Editing a minibinder against a LEA type 2 family protein

The starting design is a helical minibinder of 94 residues, and the prediction cannot settle where it sits on its target, a LEA type 2 family protein from Cryomorphaceae.

Target sequence: MQTFLRSKALFPLLSLVLLLTSCTYENVDVEDVTGVKIQKLDKNGISFTAKLKINNPNNYKIHITSTDADLFLDGRKAGKAELENKMVIPANFNDEIEAKVRTDFEGGSLQLIPIILGAAVSKRVSLQAKGTLKARSFIIGQKFDFDYSHEAKF

Starting design: SMQDEPSKMLDDIMKDGSEEIFKVMQESLEVEVDKIQEEKKEYKVLLKTDKELAKIYKKNIKRKEKFIDKKLENFKKNGGSVKAVKKLRKKLHQ

Structure prediction before any mutation:
């Protein structure tokens, strides 16, 4: 959670009152997607893990409670990206965290067959996850948009 | 180990052996070959107008040709039409 109220002109007493009355996340970033490993790929779907470099400077942990995102393989929509692990971003955290993602291919689409041929040749695929997530602390819940892409090797 | 997961998936799909699966793969390859031929036309124009950009185009076209050749070979290996592969390979390298 990023705040724009970093000015030294912010009054100490007013800042304290605003913090007590305005419960928002500050300066939480996904700084990098440092690795993606495909765990399973078959005609029914794909499972992968992603390592995310996350900075949470807050004194409280943040729970990722739900996602509503699409997975794209080489630019073609494959299905919904479902988060399989409970993601909790610890307080005062600046390190890597792992997301486990599963996508069931929608309708067994013949459109994915050309992508699989390309991946069989190159031994890699471009993964893109785009959508929204909901995050919650003990104080407040918020919804965030995201659009991350990474090339994965088999 | 996740080695060859897309190869396993391709093999599983090709076991169905449906004419529709082979047709989808072949049509996709035909589109890729056609796109390369359009890029080659653009390259020929660039040779006359911007030789440095033309060099970049040529390098990219050669990379794509190599990749499509590998796809054509893999398609043939998995039961794709030998005649179609031969025709597409000729067109690819025109």
């Amino acid at each position: 959670m990023q705040t724009f109220l970093r000015s030294k002109a912010l009054f100490p007493l007013l800042s304290l009152v605003l913090l007590l009355t305005s419960c928002t996340y500050e300066n939480v970033d996904v700084e990098d997607v440092t690795g993606v490993k495909i765990q399973k790929l078959d005609k029914n779907g794909i499972s992968f893990t992603a390592k995310l470099k996350i900075n949470n400077p807050n004194n409280y942990k943040i729970h990722i409670t739900s996602t509503d995102a699409d997975l794209f393989l080489d630019g073609r929509k494959a299905g919904k990206a479902e988060l399989e692990n409970k993601m909790v971003i610890p307080a005062n955290f600046n390190d890597e965290i792992e997301a486990k993602v599963r996508t069931d291919f929608e309708g067994g689409s013949l459109q994915l067959i050309p992508i699989i041929l390309g991946a069989a040749v190159s031994k890699r695929v471009s993964l893109q996850a785009k959508g929204t997530l909901k995050a919650r602390s003990f104080i407040i819940g918020q919804k965030f948009d995201f659009d991350y892409s990474h090339e994965a090797k088999f | 180990s996740m080695q060859d997961e897309p190869s396993k998936m391709l093999d599983d799909i090709m076991k169905d052996g449906s004419e529709e699966i082979f047709k989808v793969m072949q049509e996709s390859l035909e589109v890729e070959v056609d796109k390369i031929q359009e890029e080659k036309k653009e390259y020929k124009v660039l040779l006359k107008t911007d030789k440095e950009l033309a060099k970049i185009y040529k390098k990219n076209i050669k990379r794509k040709e190599k990749f499509i050749d590998k796809k054509l070979e893999n398609f043939k290996k998995n039961g794709g039409s030998v005649k179609a592969v031969k025709k597409l390979r000729k067109k690819l390298h025109q």

Every structure and binding effect described here is computed rather than measured.

1. What does P6L do, replacing a rigid proline with a larger leucine in the binder's first helix? It is expected to reduce affinity, so proline stays. Neither design can be placed reliably on the target, which leaves no contacts to explain the difference.

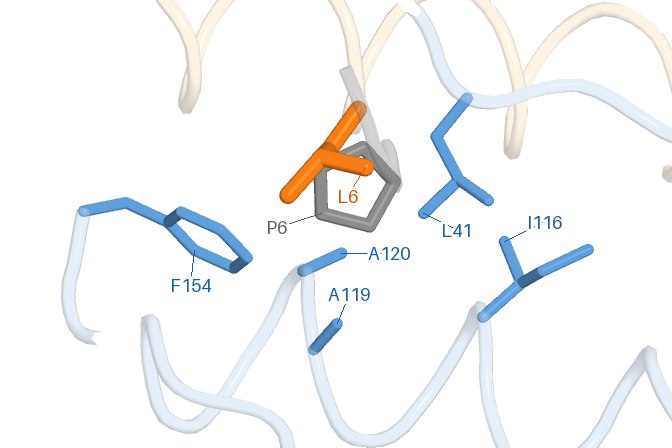
P6L, with the old side chain in gray, the new one in orange, and target residues L41, I116, A119, A120 and F154 in blue. Here and below, any dashes link polar atoms that lie close in one sampled model; the description keeps to bonds found in a majority of the models.

2. How does S28L fare in the second helix? This variant is predicted to bind more weakly than the start and is set aside. A small hydroxyl side chain becomes a bulky hydrocarbon, but the binder's position remains uncertain, so we cannot say what the leucine meets.

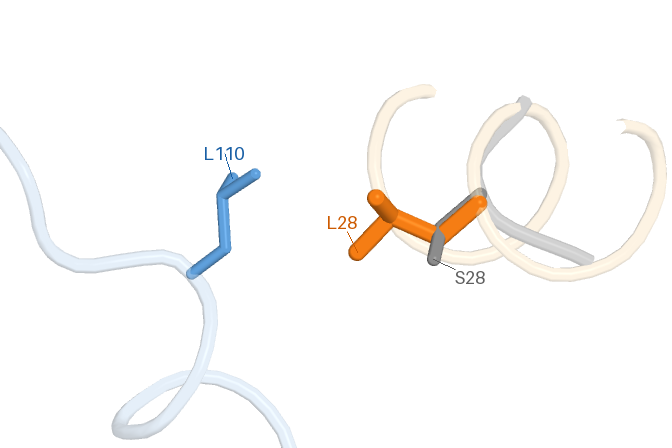
S28L near target L110, with the earlier binder laid onto the variant's pose.

3. What comes of L10M+F75N, in the first and third helices? The pair comes out behind in the prediction, and the starting design stands. One edit makes a hydrophobic side chain more flexible, and the other trades an aromatic ring for a polar amide. With no dependable placement and no separate test, neither can be singled out.

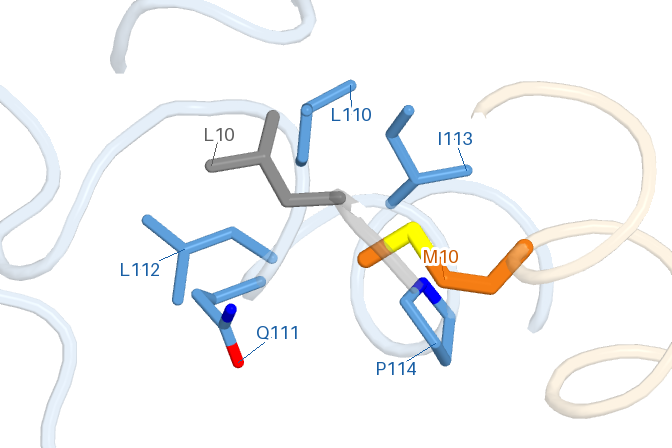
L10M and target residues L110 through P114, with the earlier binder laid onto the variant's pose.

4. What if I13E puts a negative charge in place of a hydrophobic residue on the first helix? The edit is predicted to be harmful and is dropped. Glutamate is costly to bury, but with the complex unresolved before and after, that is only a possible reason.

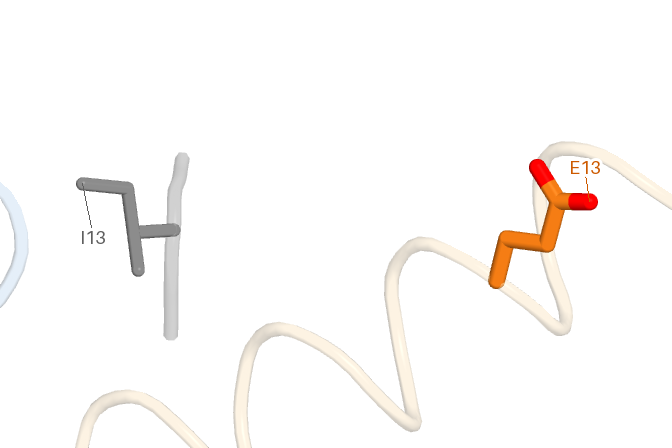
I13E, with the earlier binder laid onto the variant's pose and no target residue close enough to draw.

5. Does it matter if E5Q removes a charge from the first helix while preserving the side chain's size? The variant is predicted to bind more tightly and becomes the best design so far. The binder now has a well-defined position, with its Q5 resting against target strand residues K40 and L41 and hydrogen bonding to the L41 backbone. An amide can donate a hydrogen bond where a carboxylate cannot, which may be why glutamine suits this spot.

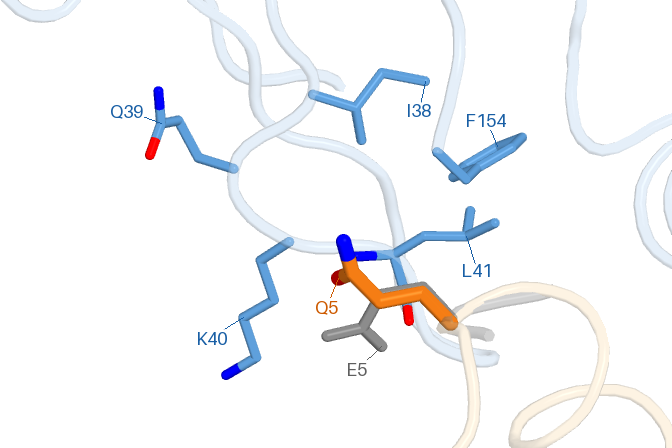
E5Q beside target I38, Q39, K40, L41 and F154.

6. What happens when P6D places an aspartate next door? It is expected to reduce affinity sharply and is not kept. Binder P6 lies among target L41, A119, A120 and F154, whereas the aspartate variant has no reliable placement. Those neighbors are all nonpolar, and probably offer a charge nothing in return for the water it must shed.

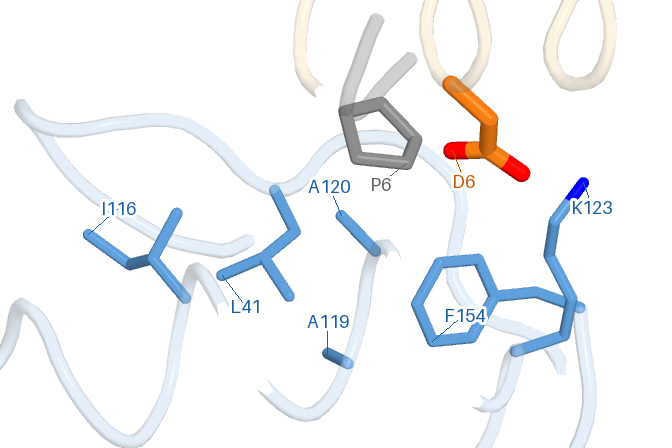
P6D with target L41, I116, A119, A120, K123 and F154.

7. How about Q5M+K71R, in the first and third helices? This variant comes out far behind in the prediction, and both edits are discarded. Beforehand, binder Q5 bonds to the backbone of target L41 and binder K71 leans on target L117; afterward, the whole arrangement is uncertain. Methionine lacks the amide, as did the original glutamate, so a lost hydrogen bond is plausible, though K71R could also be responsible.

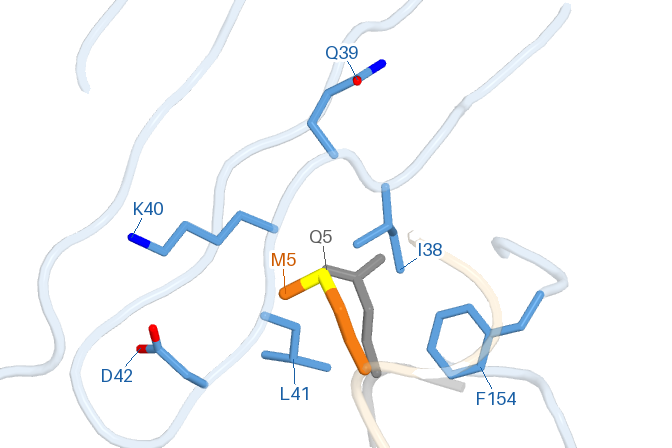
Q5M alongside target residues I38 through D42 and F154.

8. What follows from K70I, which swaps a third-helix lysine for a branched hydrophobic residue? The variant is predicted to bind much more weakly, so lysine remains. Binder K70 lies against target V121, but with isoleucine the binder no longer finds a definite position. Perhaps lysine's long chain can reach the valine while leaving its charge in water, although the contacts do not explain so large a loss.

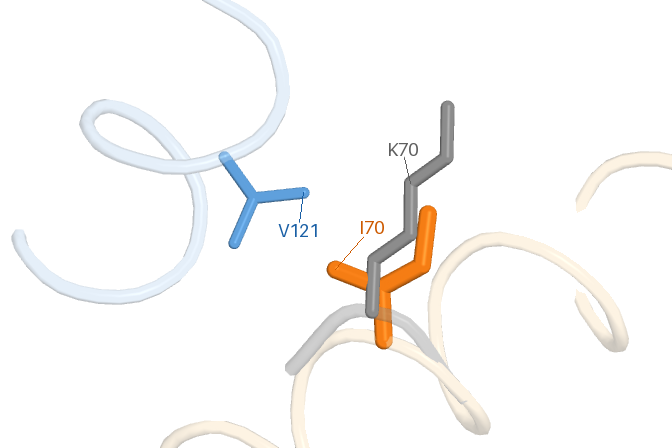
K70I and target V121.

9. What difference does M2L make, exchanging one hydrophobic residue for another near the binder's N terminus? It is expected to enhance affinity and is carried forward with E5Q. Methionine has no steady partner, while leucine nestles against target I38 and F154, possibly because its less flexible chain settles more readily. Nearby, binder Q3 gains contact with target F154 and uses its backbone to hydrogen bond to target K123, while binder D4 loses its contact and salt bridge with that lysine.

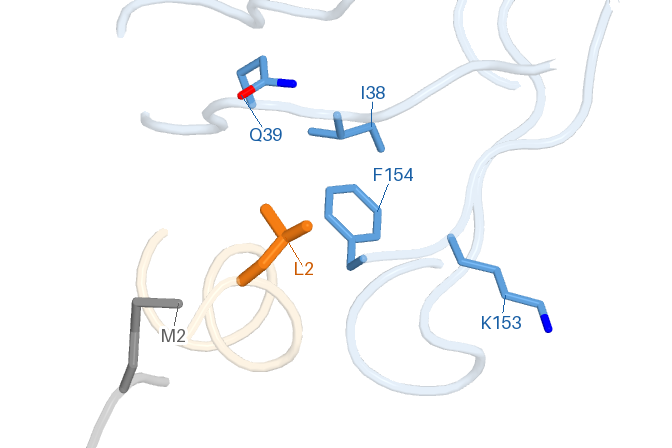
M2L with target I38, Q39, K153 and F154, the earlier binder laid onto the variant's pose.

10. Where does I21T lead, making a second-helix residue smaller and more polar? It is predicted to be helpful and joins the best design so far. Both side chains touch target I113, and threonine retains a branched shape and a methyl group suited to such a neighbor. The unchanged contact leaves the gain unexplained.

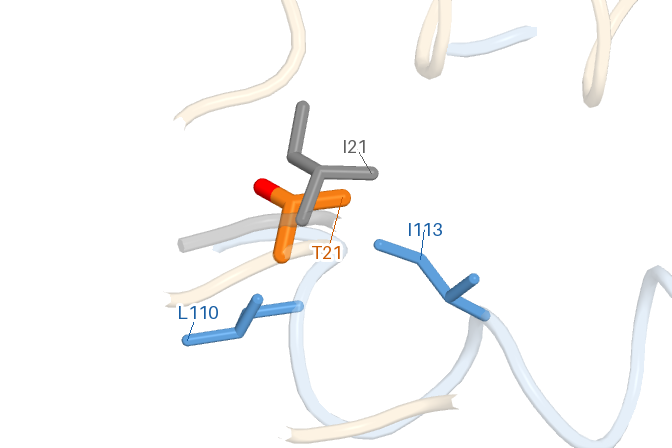
I21T beside target L110 and I113.

11. What would you expect from Q3R, which adds a long, positive side chain early in the first helix? It is predicted to be very harmful, and glutamine is retained. Binder Q3 touches target F154 and bonds through its backbone to target K123, but the arginine variant cannot be positioned with confidence. Repulsion from that lysine is one possible cause, and extra bulk is another.

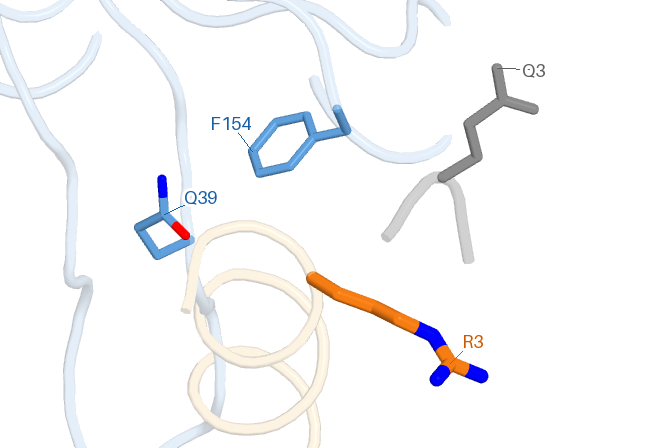
Q3R with target Q39 and F154, the variant laid onto the earlier design's pose.

12. How does P6A+K71M turn out, with a small residue in the first helix and a charge removed from the third? It comes out ahead in the prediction, and both edits are kept. Of proline's target partners, binder A6 retains only F154, and binder M71 merely grazes target L117, where lysine rested. Elsewhere, binder M9 gains target L112, binder L10 gains target I113 as binder T21 leaves it, and binder Q3 gives up target F154 and its backbone bond to target K123 to lie against that lysine instead. Replacing proline may let the first helix settle differently, but neither edit is tested alone.

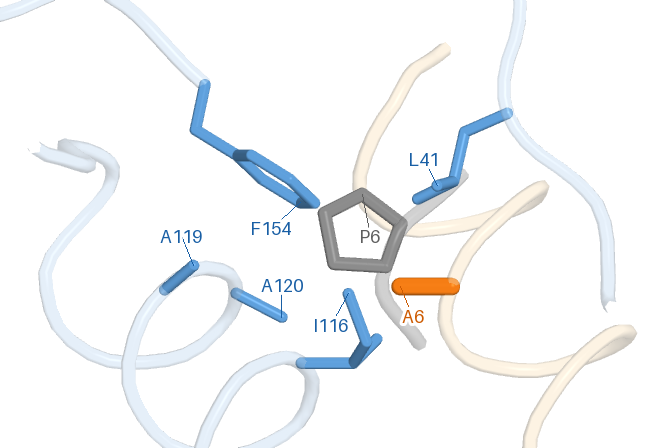
P6A among target L41, I116, A119, A120 and F154.

13. What if Q3Y+A6V enlarges two side chains on the first helix? Together they are expected to reduce affinity, so neither is adopted. In the best design so far, binder Q3 touches target A120 and K123 and hydrogen bonds to the backbone of target A120 and F154; tyrosine only brushes A120 and K123. Binder V6 meets target I116 and A120 rather than F154. Binder L2 and V24 gain target L41 and L110, respectively, while binder L10 loses target I113. The missing hydrogen bonds may outweigh the added nonpolar contact, though valine's share is unknown.

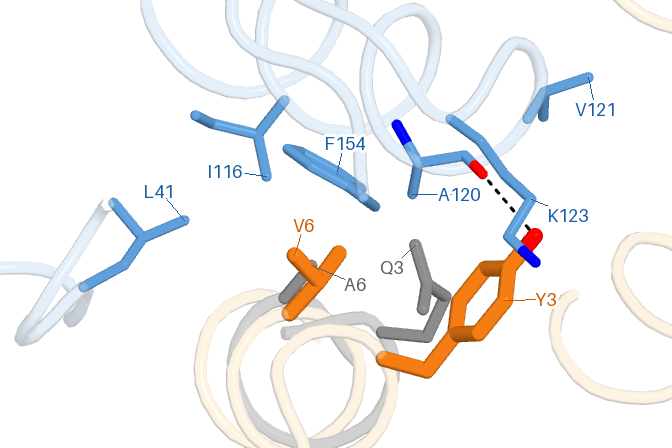
Q3Y+A6V with target L41, I116, A120, V121, K123 and F154.

14. What is the effect of E32I, turning an acidic second-helix residue hydrophobic? It is predicted to be harmless but of no clear benefit, so glutamate stays. Either side chain lies against target L117 and V121, and binder M25 and M71 also gain contact with L117 in the variant. Isoleucine looks the closer chemical match, and the contacts do not show why it brings no predicted advantage.

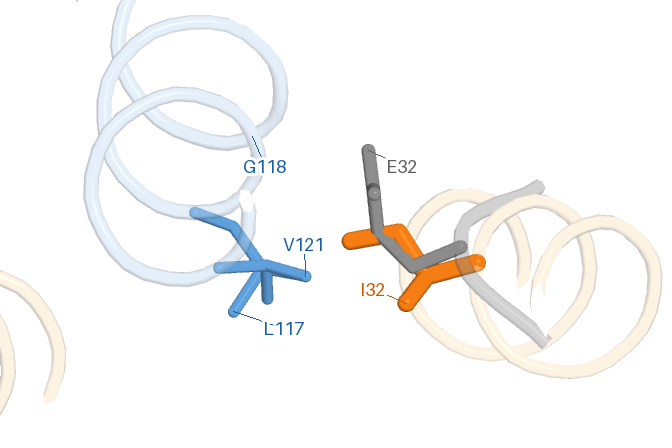
E32I near target L117, G118 and V121.

15. How does E20D+V24M compare, shortening one second-helix side chain and lengthening another? It comes out about level in the prediction and is not carried forward. Binder D20 keeps glutamate's contact with target L110. Binder M24 spreads across target L110, I113 and P114, where valine reached only I113, but binder T21 loses target L110. The gains and the loss may offset each other.

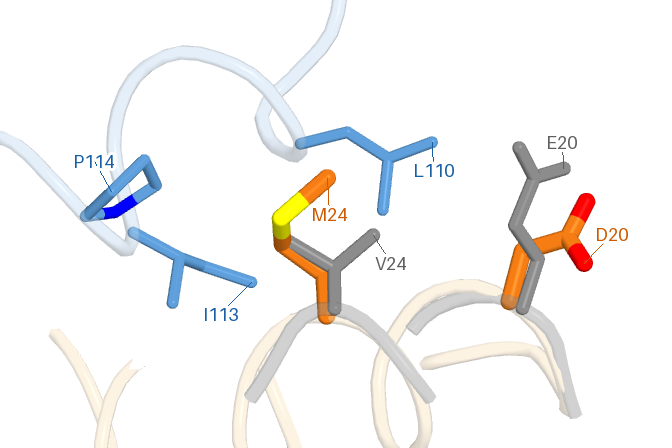
E20D+V24M beside target L110, I113 and P114.

The best design overall carries M2L+E5Q+P6A+I21T+K71M. It is predicted to bind far more tightly than the start, through a confidently modelled interface.

Final design: SLQDQASKMLDDIMKDGSEETFKVMQESLEVEVDKIQEEKKEYKVLLKTDKELAKIYKKNIKRKEKFIDKMLENFKKNGGSVKAVKKLRKKLHQ

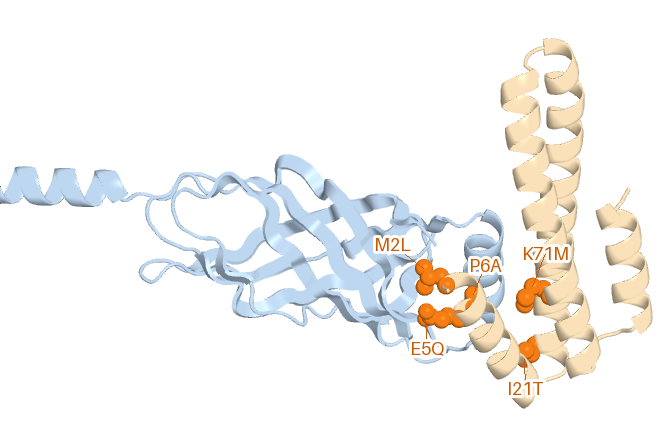
The whole final complex, with the target in pale blue, the binder in pale orange, and side chains that differ from the start as orange spheres.

So what does this target want from a binder? The predictions favor nonpolar cover for its helical stretch from S109 to V121. Binder M9, L10 and I13 supply this from the first helix, and V24, M25 and L29 from the second, largely around target I113, I116 and L117. Binder F67 and I68 meet target V121. Adding hydrophobic surface at binder positions 24 and 32 brings no predicted gain in the variants tried.

Near the binder's N terminus, the predictions favor leucine at position 2 against target I38 and F154, glutamines at 3 and 5 that hydrogen bond to the target backbone, and probably a small nonpolar residue at 6. Farther along, they favor threonine at 21 and lysine at 70 over isoleucine, for reasons the contacts leave open. They argue against arginine at 3, leucine at 6 or 28, and acidic side chains at 5, 6 or 13, and suggest caution about trading either glutamine's amide for a hydrophobic group.